Mutating a nanobody against an archaeal YCII-related protein

The target was a YCII-related domain-containing protein from a Nitrososphaeria archaeon, possibly a single domain of it: MGMEQHYYVVILEPVGDQSEAAKHRAEHLAYLEEQKRRGKLLLGGRFTDGSGGMYILLVSDRTEAEEIANKDPYCRLGFRAPKIKEWERTF

The starting binder was a nanobody of 125 residues: DVQLVESGGGLVQPGGSLRLSCAASGRTESIPVMGWFRQAPGKEREFVVAINRYGYAADAVSLEGRFTISRDNAKNTVYLQINSLRPEDTAVYYCASGAMMIGESGRRYLVADYWGQGTLVTVSS

A model of the two together, with the target as the first chain:
């Protein structure tokens, strides 16, 4: 149905109380699993230094990437803020 | 679902200061970010400053140091202190609420979902 898909790297930077964020981790992971089921999320994970996490989206445009990122419980509740960069997959 | 009411606008002299307020009502328990945009005569509305409920703030690069935002979560209210006012700060100032994002430069900004009606700030020449 969509004509062309683009890759977006979404980096989730901490901007709130991370101890309170931990109470919502299951909700956050369920949200990401749904995006993966819909074919929108390809890979996701946390940075090992504790500075946040990231995931890669395959979606139609930047607006769709922003909508997905902002509906993430971590972002919607104010614990994280997304930084979104369009990415061209080489490998 | 969320109503935003600005106050505190008015006429000020160059070099002066002004404090704007914005009170939120309605479905306020999950407002993660509140902030301000402005629109000068003949220009596009531009982002000014924002703050999330944990005190993390964002500001536009061109306004460094003159605009200070604070937030009272108990009152669902944000305040904008504007110092060292210049004629180019003349604009309608709009309160907004929404989500915080990080731009390509690494700076935080507000993506607005709800808007107030605006309050006029005029800096006399």
């Amino acid at each position: 149905m969509g004509m062309e898909q683009h890759y977006y790297v979404v980096i989730l930077e901490p901007v709130g109380d991370q101890s309170e964020a931990a109470k919502h981790r299951a909700e956050h992971l369920a949200y990401l699993e749904e995006q993966k089921r819909r074919g929108k999320l390809l890979l996701g994970g946390r940075f090992t230094d504790g500075s946040g996490g990231m995931y890669i989206l395959l979606v139609s445009d930047r607006t769709e990437a922003e909508e997905i990122a902002n509906k993430d419980p971590y972002c919607r509740l104010g614990f994280r803020a997304p930084k979104i960069k369009e990415w061209e997959r080489t490998f | 679902d969320v109503q935003l009411v600005e106050s505190g606008g008015g006429l000020v002299q160059p070099g002066g200061s002004l404090r704007l307020s914005c009170a939120a009502s309605g479905r306020t328990e999950s407002i993660p970010v509140m902030g301000w945009f402005r629109q000068a005569p003949g220009k596009e509305r531009e982002f000014v400053v924002a703050i999330n409920r944990y005190g993390y703030a964002a500001d536009a690069v061109s306004l460094e140091g003159r605009f200070t935002i604070s937030r009272d979560n108990a009152k669902n209210t944000v305040y904008l202190q504007i110092n060292s006012l210049r004629p180019e700060d003349t604009a309608v100032y709009y309160c907004a609420s929404g989500a915080m994002m990080i731009g390509e430069s690494g700076r935080r900004y507000l993506v607005a979902d709800y808007w107030g009606q605006g309050t006029l700030v005029t800096v006399s020449s």

Residues are numbered sequentially along each chain, without an antibody numbering scheme. Nothing was measured at the bench, and every structure and outcome here is a computed prediction.

The site comprised the target's Val15–Gln18 loop, a helix end and turn at Arg76–Phe79, and strand residues including Glu13 and Ala81–Lys83, with helices alongside. In the starting binder's CDR2, Asn52 and Arg53 hydrogen-bonded to the target backbone at Val15 and Leu77, respectively. Tyr54 lay against the target's Gly16, Asp17 and Phe79, and Tyr56 against Val15. From CDR3, Met100 touched Ala81, Met101 reached Glu66, Asn70, Pro82 and Ile84, and Ile102 rested on the strands. Each trial mutated the best binder so far, called the baseline, and was compared with it.

The first trial, I102N in CDR3, was predicted to be strongly deleterious. The binder's Ile102 had packed against the target's Glu13, Ala81 and Lys83 while forming a backbone-to-backbone hydrogen bond with Pro82. With asparagine, no reliable pose emerged. Isoleucine favors an extended backbone and can cover the aliphatic stems of charged residues, and a small polar amide probably did neither job well.

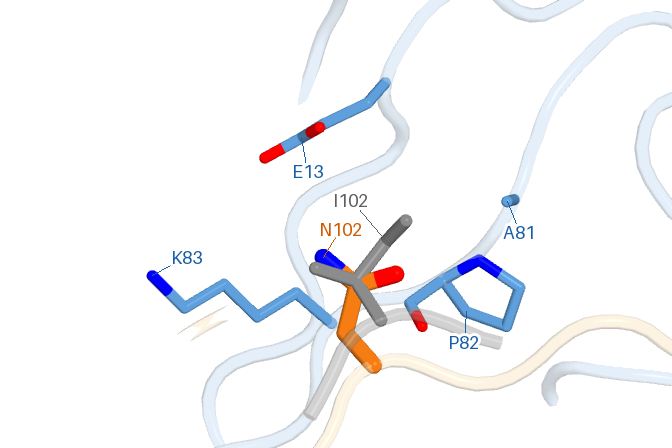
I102N laid onto the earlier design's pose near Glu13, Ala81, Pro82 and Lys83, with the old side chain gray, the new one orange and target residues blue. Throughout, dashed lines are the polar contacts of just the one model drawn; only those that persist from model to model count as bonds in the text.

The second trial combined Y54F and Y56N in CDR2 with R108Y in CDR3, and computed binding went up. The pose shifted, and Phe54, lacking the tyrosine hydroxyl, kept the target's Phe79 while trading Gly16 and Asp17 for Glu20. Asn56 hydrogen-bonded to the backbone of Val15 and Asp17 and touched Val15 and Phe79. Where Arg108 had only grazed Val15, Tyr108 lay against Val15 and Ala81 and bonded to the Pro14 backbone. The binder's Asn52 switched its bonding from Val15 to the backbone of Leu77 and Gly78, while Met100 left Ala81 and Met101 left Asn70. Better pairing with exposed target backbone may explain the gain, but no single mutation could be credited. All three entered the baseline.

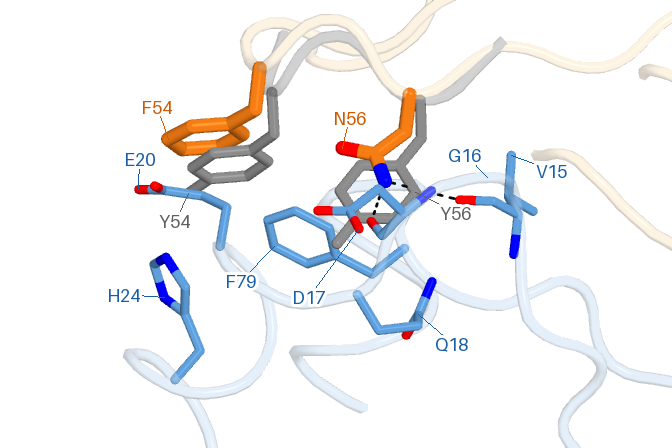
Y54F and Y56N near the target's Val15–Gln18, Glu20, His24 and Phe79, with the old binder laid onto the new pose.

Next came F54L, which was predicted to destabilize the complex severely. Leucine still touched the target's Glu20 and Phe79, but the binder's Asn52 lost its bond to Leu77 and Asn56 lost its hold on Val15, with new contacts at Gly16 and Asn70 evidently too little to compensate. The flat ring may have seated CDR2 so that its neighbors could bond.

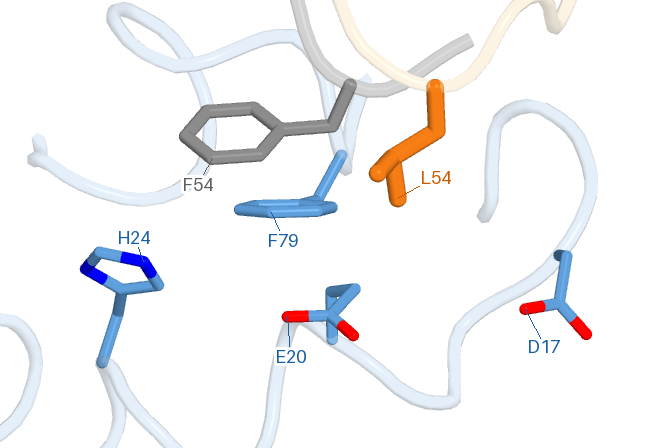
F54L with the target's Asp17, Glu20, His24 and Phe79.

S30T, in CDR1, was predicted to be neutral. Neither serine nor threonine made lasting contact with the target, so the added methyl group presumably had nothing to act on. The baseline kept Ser30.

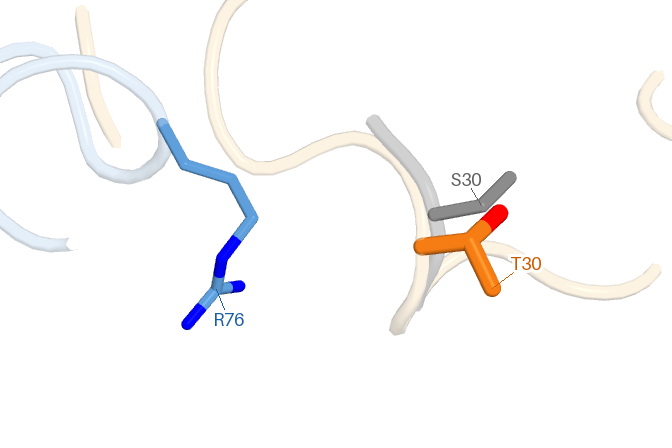
S30T with the target's Arg76.

With Y108D, computed binding fell sharply. The tyrosine had covered the target's Val15 and Ala81 and reached the Pro14 backbone, whereas the aspartate variant could not be placed with confidence. A short, charged side chain is a poor cover for a nonpolar patch, and the target's nearby Glu13 may also have repelled it.

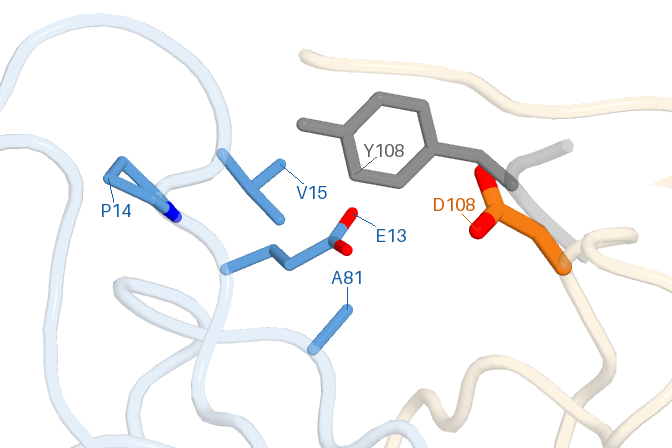
Y108D with the target's Glu13, Pro14, Val15 and Ala81.

The sixth trial, P32Y in CDR1, left computed binding essentially unchanged. Tyrosine rested on the target's Leu77 just as proline had. Elsewhere, the binder's Ile102 lost side-chain contact with Pro82 and Tyr108 lost its bond to Pro14, which may have canceled any benefit from the larger ring. Pro32 stayed in the baseline.

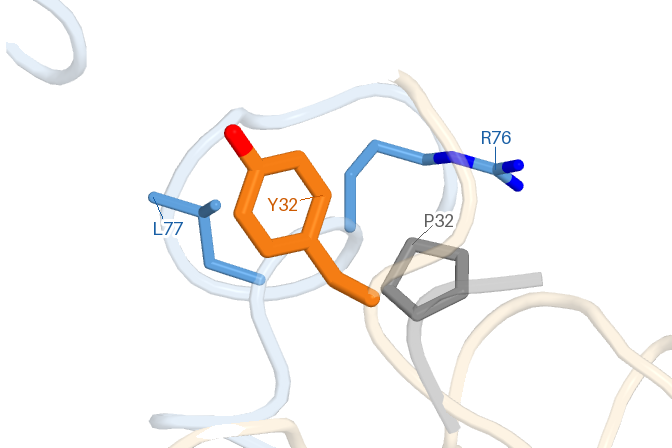
P32Y with the target's Arg76 and Leu77.

N52L was predicted to be highly deleterious. The binder's Asn52 had hydrogen-bonded to the backbone of the target's Leu77 and Gly78, which a leucine side chain cannot do. The pose moved, Leu52 settled against Val15, and Asn56 lost its bonds to Val15 and Asp17. The binder's Tyr109 gained a bond to Glu66 and Met101 regained Asn70, but these apparently could not replace the CDR2 network. Leucine is close to asparagine in size, so the missing amide was the likely cause.

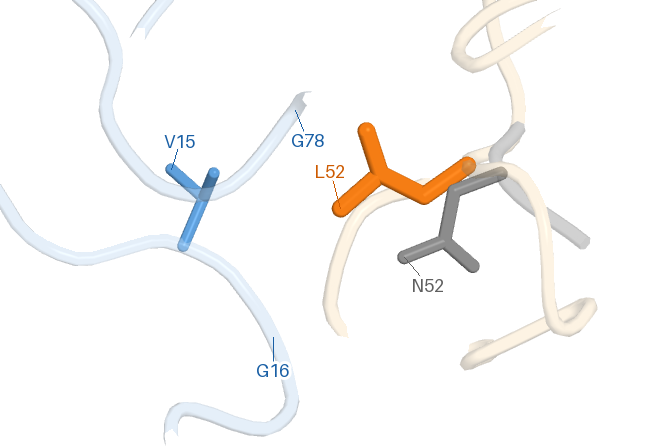
N52L near the target's Val15, Gly16 and Gly78, with the old binder laid onto the new pose.

The eighth trial introduced F54M, A58Q and I102H together, and computed binding dropped steeply. No dependable pose remained to inspect. The set removed the ring facing the target's Phe79, enlarged an alanine that skimmed Val15, and put a polar ring in place of the isoleucine on the strands. Any of these could have contributed.

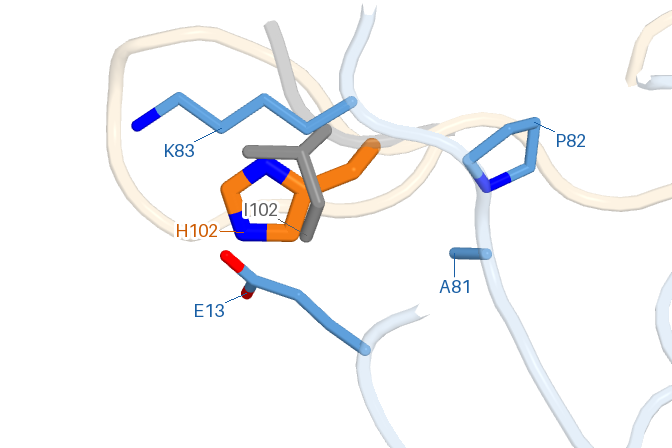
I102H with the target's Glu13, Ala81, Pro82 and Lys83.

Y108T was predicted to destabilize the complex. Threonine made no persistent target contact, giving up the tyrosine's packing on Val15 and Ala81 and its bond to Pro14. It has a hydroxyl too, but probably lacked the reach to use it. The penalty was milder than with aspartate, consistent with charge adding a cost beyond the loss of the ring.

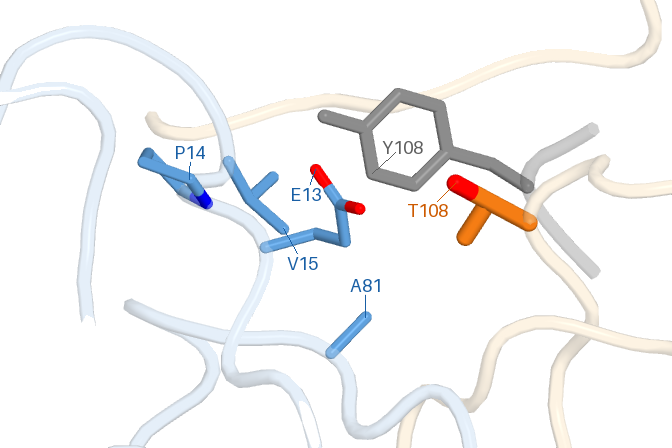
Y108T with the target's Glu13, Pro14, Val15 and Ala81.

The combination of P32V, A57S and Y108T was predicted to be strongly deleterious. Val32 touched the target's Arg76 as well as Leu77, but Ser57 lost the alanine's light contact with Val15 and Gly16, and Thr108 again made no stable contact. The binder's Asn52 lost its bond to Leu77 and Asn56 its bond to Asp17, while Met101 picked up Asn70. The loss exceeded that of Y108T alone, suggesting that one or both of the other mutations added to it.

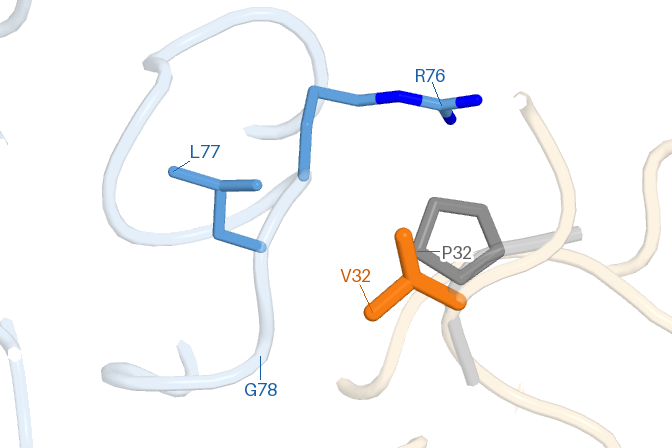
P32V with the target's Arg76, Leu77 and Gly78.

In the eleventh trial, S30R, N52Q and Y108D together sent computed binding far down, and the binder had no trustworthy placement. Y108D had done as much alone, so the result said little about arginine at position 30 or a longer amide at position 52.

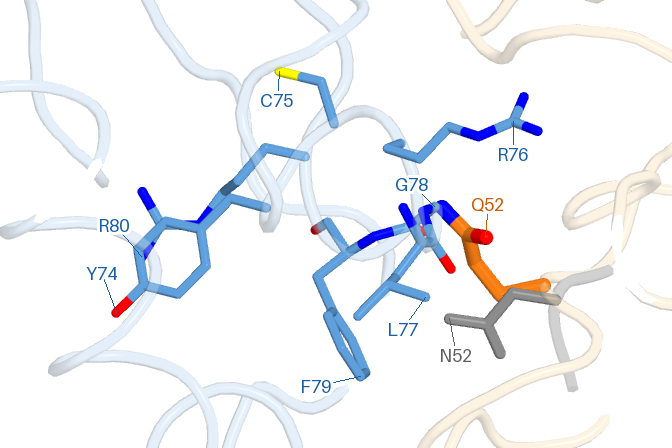
N52Q laid onto the earlier design's pose near the target's Tyr74–Arg80.

V33A, in CDR1, was predicted to destabilize the complex greatly. The binder's Val33 had only brushed the target's Arg76, Leu77 and Gly78, yet alanine left the pose uncertain. Such light contacts do not explain so large an effect. The valine may instead have supported the binder's own loops.

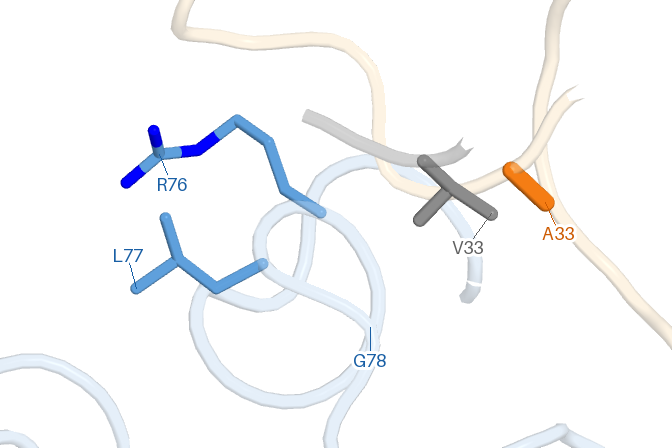
V33A with the target's Arg76, Leu77 and Gly78.

M100F, in CDR3, was predicted to be beneficial. In the baseline, Met100 touched only the target's Val15. Phenylalanine kept that contact and added Gly78 and Ala81, without disturbing other contacts. Glycine and alanine leave room for a large partner, and a rigid ring probably filled that space better than a flexible methionine. Phe100 joined the baseline.

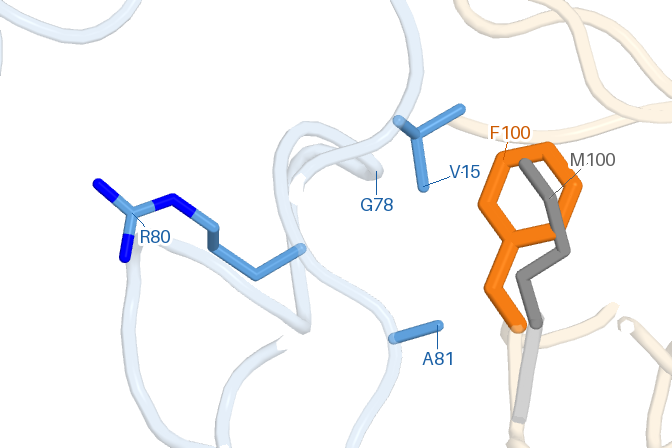
M100F with the target's Val15, Gly78, Arg80 and Ala81.

Computed binding went down heavily with A58I in CDR2. Alanine had just reached the target's Val15, but the larger isoleucine found no lasting contact. The binder's Asn52 lost its bond to Leu77, Asn56 lost its bond to Asp17 while coming to touch Gly16, and Ile102 lost side-chain contact with Pro82. The branched side chain may have distorted CDR2 instead of extending the interface.

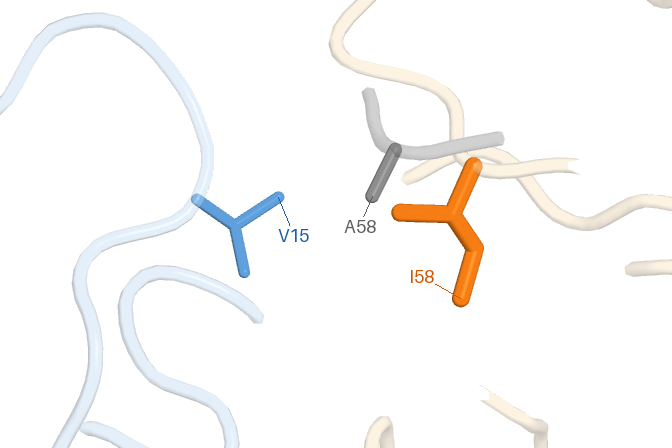
A58I with the target's Val15.

P32Y was then tried on the baseline containing Phe100, and it was predicted to stabilize the complex. Pro32 had been touching the target's Arg76 and Leu77, whereas Tyr32 touched only Leu77, so the contacts at this position did not account for the gain. This time, however, Ile102 and Tyr108 kept their interactions. Phe100 may have steadied CDR3 enough to accommodate the tyrosine, which shows why a neutral mutation can merit retesting in a changed background. Tyr32 was carried forward.

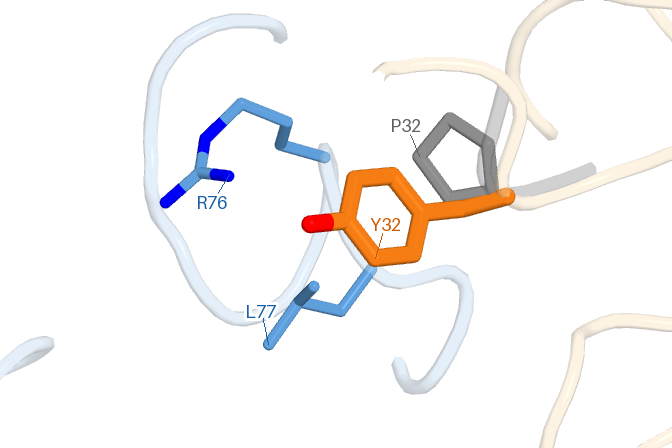
P32Y with the target's Arg76 and Leu77.

F54L, repeated on this baseline, was predicted to be deleterious, though less so than before. Leucine again kept the target's Glu20 and Phe79. The binder's Asn52 lost its bond to Leu77, and Asn56 gained contact with Gly16 but lost its bonds to Val15 and Asp17. The recurring pattern supported the idea that the ring positioned the two asparagines, and Phe54 was retained.

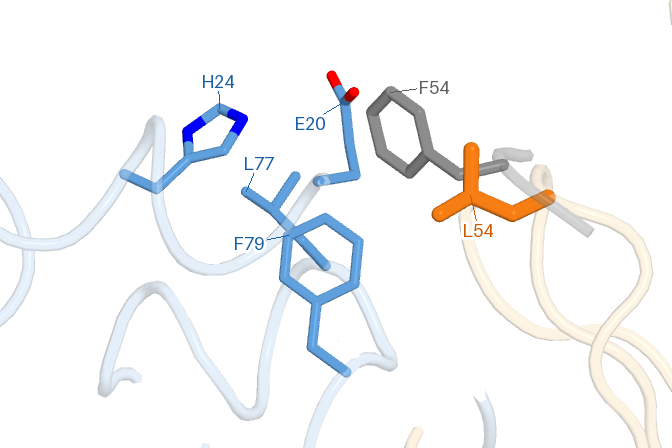
F54L with the target's Glu20, His24, Leu77 and Phe79.

The best design overall carried P32Y, Y54F, Y56N, M100F and R108Y. Its modeled interface was confident, and its computed binding was far above that of the start.

Its sequence was: DVQLVESGGGLVQPGGSLRLSCAASGRTESIYVMGWFRQAPGKEREFVVAINRFGNAADAVSLEGRFTISRDNAKNTVYLQINSLRPEDTAVYYCASGAFMIGESGRYYLVADYWGQGTLVTVSS

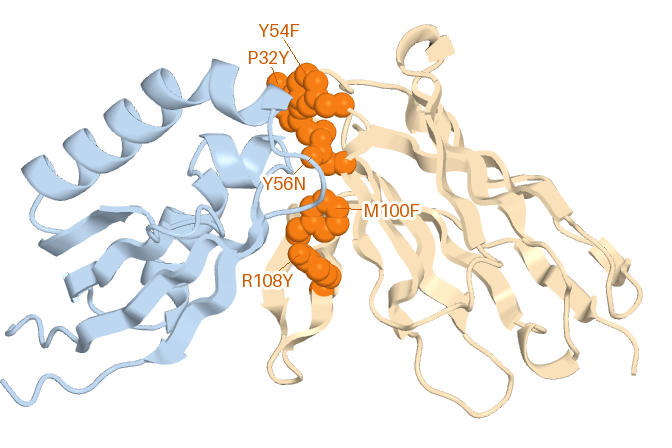
The whole final complex, with the target pale blue, the binder pale orange and side chains that differ from the start as orange spheres.

Taken together, the predictions favored a binder that paired short amides with the target's exposed backbone and laid large hydrophobic side chains around them. In CDR2, that meant Asn52 bonding to Leu77 and Gly78, Asn56 bonding to Val15 and Asp17, and an aromatic ring at position 54 against Glu20 and Phe79, although Asn56 was never tested alone. In CDR3, they favored Phe100 and Tyr108 over the target's Val15 and Ala81, with the branched, nonpolar Ile102 along the strands. Tyr32 against Leu77 helped only once Phe100 was present. The changes to avoid were leucine at binder position 52 or 54, a polar residue at 102, a short or acidic one at 108, added bulk at 58, and trimming Val33.